The target was small ribosomal subunit protein uS19c: MTRSLKKNPFVANHLLRKINKLNTKAEKNLIVTWSRASTIIPTMIGHTIAIHNGKEHLPIYITDRMVGHKLGEFAPTLNFRGHAKNDNKSRR

The starting design was an antibody Fv: VH: QVHLVQSGSELKKPGASVKVSCKASGYTSTFDSAKWVRQAPGQGLEWMGWINGKYDKTAYAQGFTGRFVFSLDTSVDTAFLEISSLKTEDTGIYYCATEEYSDTDILSLADPYLNVWGRGTLVTVSS VL: QSVLTQPPSASGTPGQSVNISCSGSSSNYGRLFFYWYQQLPGTAPKLLIYRNNKRPSGVPDRFSGSKSDTSASLAISGLRSEDEADYYCATIDLKLPGFLFGGGTKLTVL

The site combined helical residues, including P42, D64 to M66 and F74, with strand residues G46 to T48 and P59 to Y61, and loop residues such as I45. Target residues carry no prefix here; H: and L: mark the antibody's heavy and light chains, each numbered sequentially. Heavy CDR2 lay against I45 and D64, heavy CDR3 reached R65, M66 and F74, and light CDR3 met L30, T48 and Y61. None of these antibodies was made or assayed, so every structure and binding effect is a prediction.

The first candidate was H:L109I/L:I92H. H:L109 packed against R65, H69 and F74 and hydrogen-bonded to T63 through the backbone, while L:I92 rested on Y61. The result was a poorer predicted binder than the start. The pose shifted, and the histidine still met Y61, but H:I109 kept only T63 and F74. Branching nearer the backbone may have cost it leucine's reach.

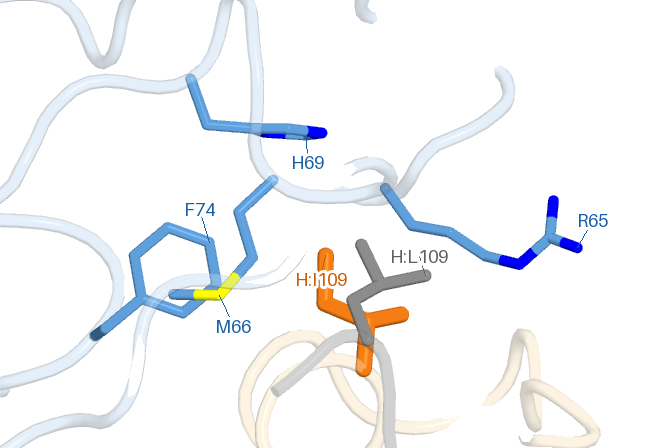
H:L109I beside R65, M66, H69 and F74, with the old side chain gray, the new one orange and target residues blue. Each close-up shows one of several predicted models, with close polar atoms joined by dashes; only those that persist from model to model count as bonds in the text.

Next came H:I106P/H:L109P, at two residues that both leaned on F74. This too was a poorer predicted binder. H:P109 retained T63, R65 and F74 and traded H69 for M66, but H:P106 only grazed F74. Two prolines probably constrained the loop while covering that ring less well.

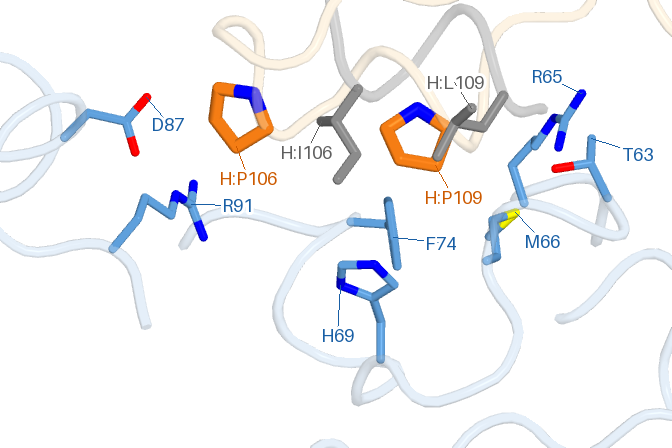
H:I106P and H:L109P with T63, R65, M66, H69 and F74.

In H:S29F/H:K57L/L:P97R, only the lysine had been in steady contact with the target, at I45. The candidate was a better predicted binder and became the best design so far. In a shifted pose, L:R97 hydrogen-bonded to the backbone of I45, packed on G46 and H47, and made a backbone hydrogen bond with Y61. H:L57 covered P42 as well as I45, while H:F29 found no lasting partner. Arginine's long reach and leucine's fit to a nonpolar patch could both have helped.

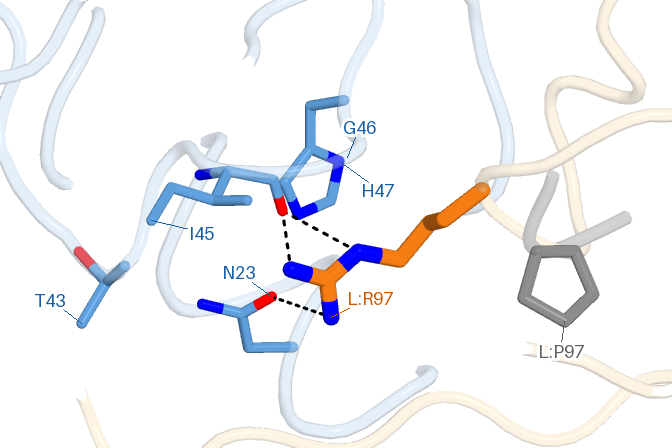
L:P97R near I45, G46 and H47, with the old binder laid onto the new pose.

On that background, H:W50E/L:R55H replaced a tryptophan lying on I45 and an arginine with no steady contact. A poorer predicted binder emerged. The glutamate lost I45 and merely brushed Y61, and the histidine stayed clear of the target. A carboxylate was likely a weak substitute for a broad ring against isoleucine.

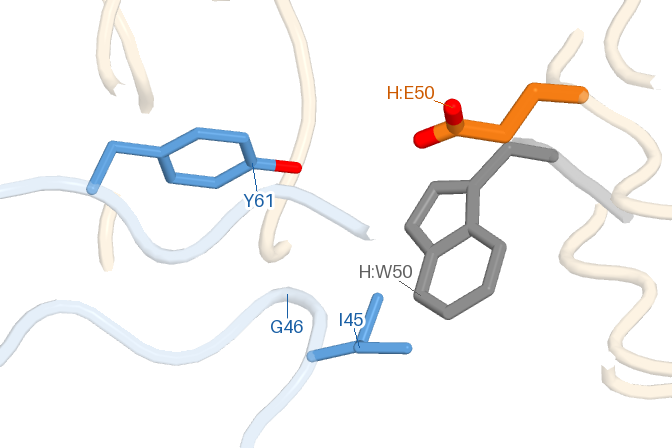
H:W50E with I45, G46 and Y61.

The following candidate was H:F29W/H:Y55R/L:R31K. H:F29 had no steady partner, H:Y55 spanned P42, I45, D64 and V67, and L:R31 lay on P59. It proved a poorer predicted binder. H:R55 kept the tyrosine's neighbors, and both it and H:K54 formed salt bridges with D64. However, H:N52 lost its hydrogen bond to D64, L:K31 scarcely reached P59, and H:W29 only skimmed R65. The new charge pairs apparently did not repay the losses.

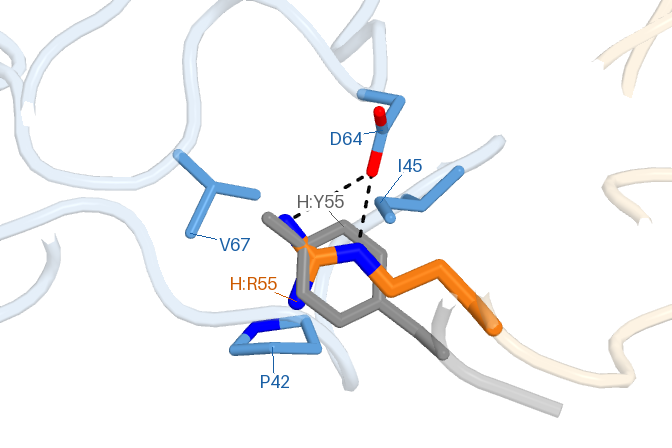
H:Y55R among P42, I45, D64 and V67.

L:L32F/L:K95S changed a leucine that just brushed T48 and P59 and a lysine lying against K28. This gave a better predicted binder, and the pair was carried forward in the best design so far. L:F32 packed properly on T48 and P59, and L:S95 still met K28. The larger ring probably filled a gap, and serine may have relieved repulsion between two lysines, though neither change was tried alone.

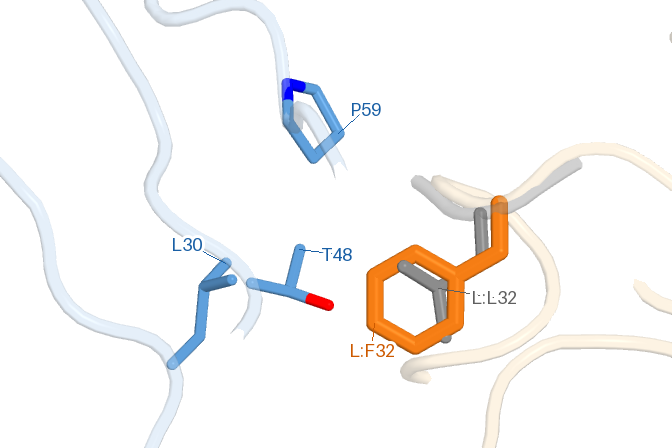
L:L32F beside L30, T48 and P59.

H:Y55F/H:A110V removed the hydroxyl from the tyrosine over P42, I45, D64 and V67 and enlarged an alanine touching M66. The design came out a poorer predicted binder. Phenylalanine kept the same neighbors, and valine added I60 and F74, but H:L107 lost F74. The extra bulk may have displaced that leucine, or the hydroxyl may have mattered.

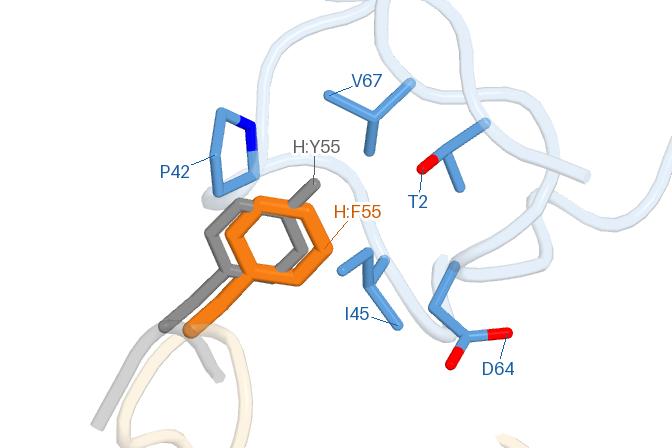
H:Y55F with P42, I45, D64 and V67.

Then came H:F29D/L:F32H/L:I92M. The heavy-chain phenylalanine had no steady contact, L:F32 covered T48 and P59, and L:I92 met Y61. Together they made a poorer predicted binder. Methionine kept Y61 and aspartate stayed off the target, but L:H32 hardly touched its partners, and L:R31 lost a hydrogen bond to the backbone of H57. A smaller, more polar ring seemed to fill that spot less well.

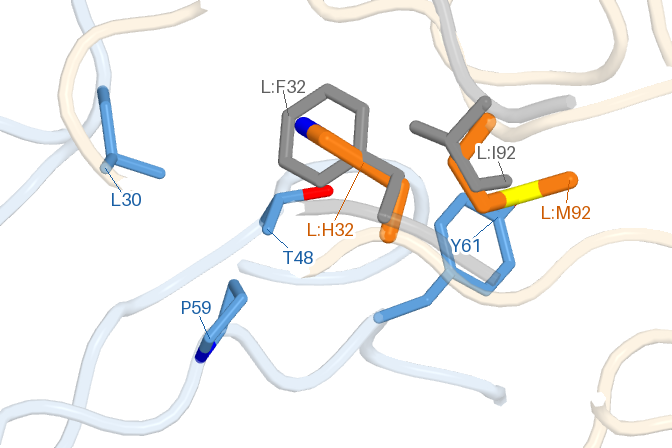
L:F32H and L:I92M with L30, T48, P59 and Y61.

H:Y55T/L:I92L altered the tyrosine on the P42 and I45 patch and the isoleucine on Y61. This was a far poorer predicted binder. Threonine only grazed I45, and leucine left Y61 for a faint touch on T48. L:R97 also lost G46 and both hydrogen bonds. Threonine was probably too short to span the patch, and the damage appeared to spread across both chains.

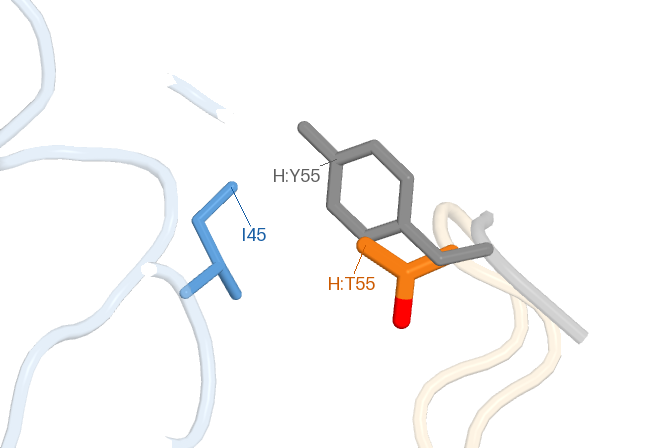
H:Y55T near I45, with the old binder laid onto the new pose.

In H:L107A/L:R31I/L:R97P, the outgoing leucine packed on F74, L:R31 held H57 and P59, and L:R97 engaged I45 to H47 and Y61. The combination was a poorer predicted binder. Alanine fell short of F74, isoleucine kept only P59, and proline barely reached K28. Each loss could have contributed, since none of these side chains could donate a hydrogen bond and all were shorter.

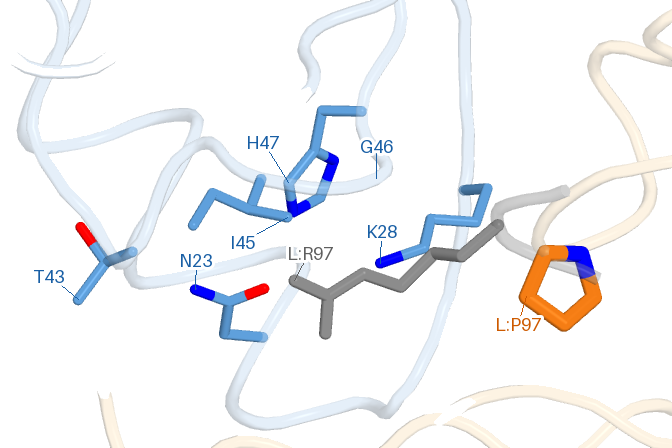
L:R97P with K28, I45, G46 and H47.

H:I106M/L:R97H replaced an isoleucine now resting on E73 and F74, along with the arginine reaching I45 to H47. It yielded a far poorer predicted binder. Methionine added M1 and H69. Histidine kept the backbone bond with Y61 but packed on K28, leaving I45, G46 and H47. It likely lacked arginine's reach, and methionine's wider contacts did not compensate.

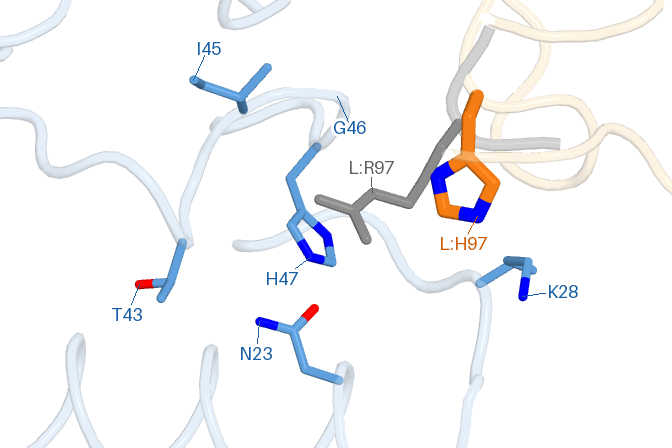
L:R97H near K28, I45, G46 and H47.

H:F29S/L:R97P restored two starting residues, removing a phenylalanine with no steady partner and the arginine bonded to I45 and Y61. The reversion was a far poorer predicted binder. Serine made no lasting contact, proline only brushed Y61, and L:R31 lost its bond to H57. The contacts pointed to the missing arginine, although an indirect role for H:F29 remained possible.

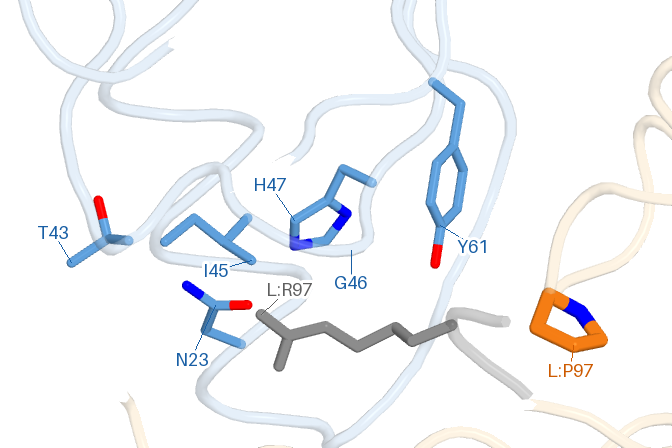
L:R97P with I45, G46, H47 and Y61.

L:I92H/L:R97P changed two light CDR3 residues that met Y61, the arginine also holding I45 to H47. Here the model gave a far poorer predicted binder. Histidine stayed on Y61, but proline scarcely touched it, while H:I106 lost E73 and L:S95 lost K28. H:F29 was present this time, which strengthened the case for the arginine.

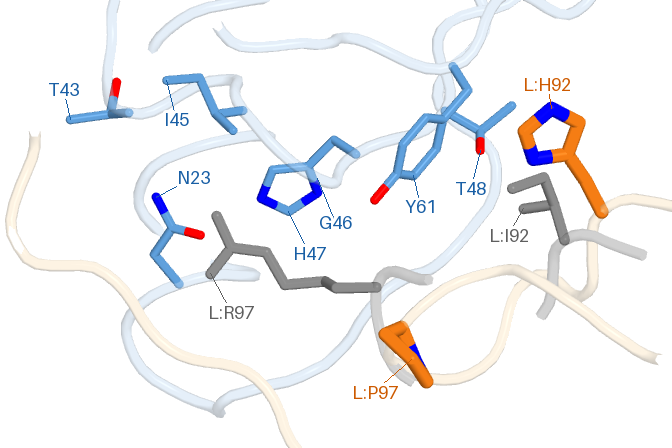
L:I92H and L:R97P beside I45, G46, H47, T48 and Y61.

The next candidate, H:Y55R/H:Y101D/L:R97N, replaced the tyrosine spanning P42 to V67, another on R65, and the arginine at I45 to H47. It was a far poorer predicted binder. The pose shifted, and salt bridges joined H:R55 and H:K54 to D64, and H:D101 to R65. Yet H:R55 missed V67, H:L57 left P42, and asparagine kept only the backbone bond with Y61. Exposed charge pairs may have been worth less than the packing and hydrogen bonding given up.

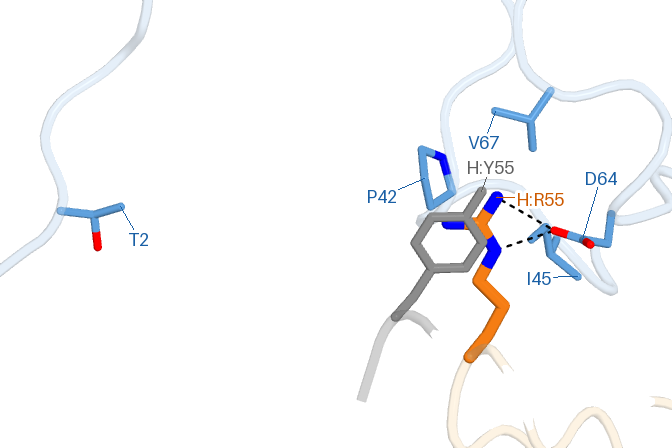
H:Y55R with P42, I45, D64 and V67.

H:Y55F/L:Y29L changed the tyrosine over P42, I45, D64 and V67 and a light-chain tyrosine with no steady contact. A poorer predicted binder resulted. Phenylalanine kept those partners, leucine stayed off the target, and H:W50 gained G46, so the contacts did not explain the decline. Both candidates lacking just the hydroxyl at H:55 fared worse, but each carried a second change.

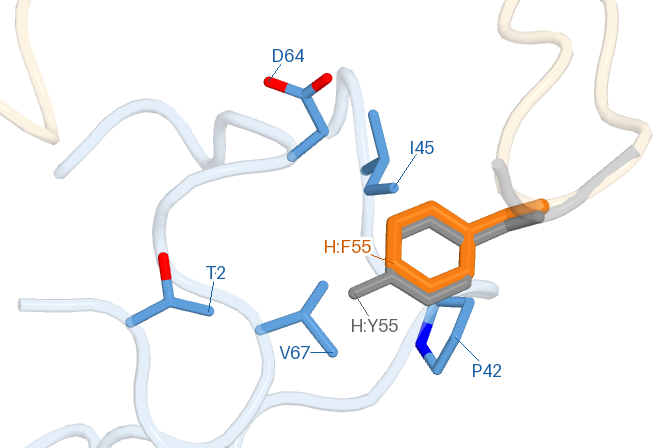
H:Y55F among P42, I45, D64 and V67.

H:T28I/H:F29S/L:R97P changed two heavy CDR1 residues without steady contacts and the arginine bonded to I45 and Y61. This produced a far poorer predicted binder. The heavy-chain pair remained off the target, proline only skimmed K28 and Y61, and L:S95 lost K28. Losing the arginine's hydrogen bonds was again the likeliest cause.

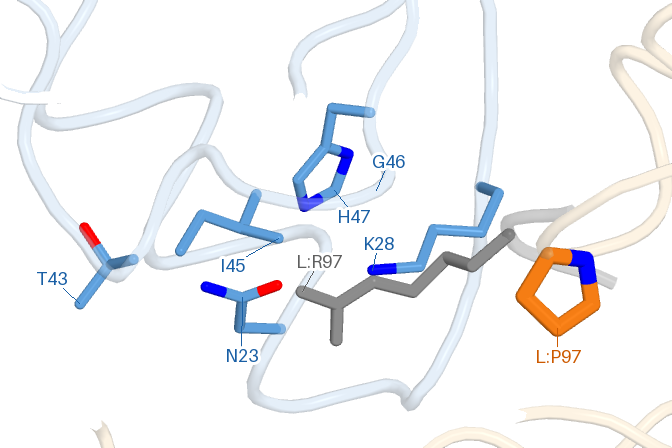
L:R97P near K28, I45, G46 and H47.

The best design overall carried H:S29F/H:K57L/L:L32F/L:K95S/L:P97R. It was a far better predicted binder than the start, with moderate confidence in its modelled interface.

Its sequence was: VH: QVHLVQSGSELKKPGASVKVSCKASGYTFTFDSAKWVRQAPGQGLEWMGWINGKYDLTAYAQGFTGRFVFSLDTSVDTAFLEISSLKTEDTGIYYCATEEYSDTDILSLADPYLNVWGRGTLVTVSS VL: QSVLTQPPSASGTPGQSVNISCSGSSSNYGRFFFYWYQQLPGTAPKLLIYRNNKRPSGVPDRFSGSKSDTSASLAISGLRSEDEADYYCATIDLSLRGFLFGGGTKLTVL

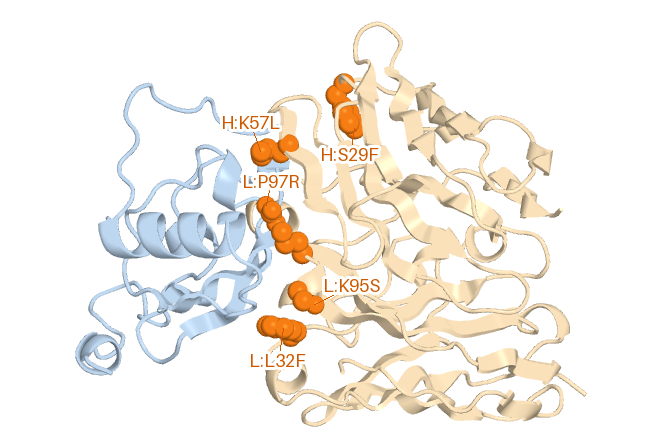
The whole final complex, with the target pale blue, the binder pale orange and side chains that differ from the start as orange spheres.

The predictions favored arginine at L:97, long enough to bond to the I45 backbone and lie along G46 and H47; every candidate replacing it fared worse, though always alongside other changes. Around P42 and I45 they favored broad, largely nonpolar side chains: H:W50, H:Y55 and H:L57. On T48 and P59 they favored phenylalanine at L:32, with L:R31 reaching the H57 backbone, L:I92 on Y61 and a small neutral L:S95 beside K28. Around F74 and M66, the preferred set remained H:I106, H:L107, H:L109 and a small H:A110.

The changes to avoid, on these predictions, were shortening those side chains, putting prolines into that stretch of heavy CDR3, placing a carboxylate against I45, and trading tyrosine packing for salt bridges to D64 or R65.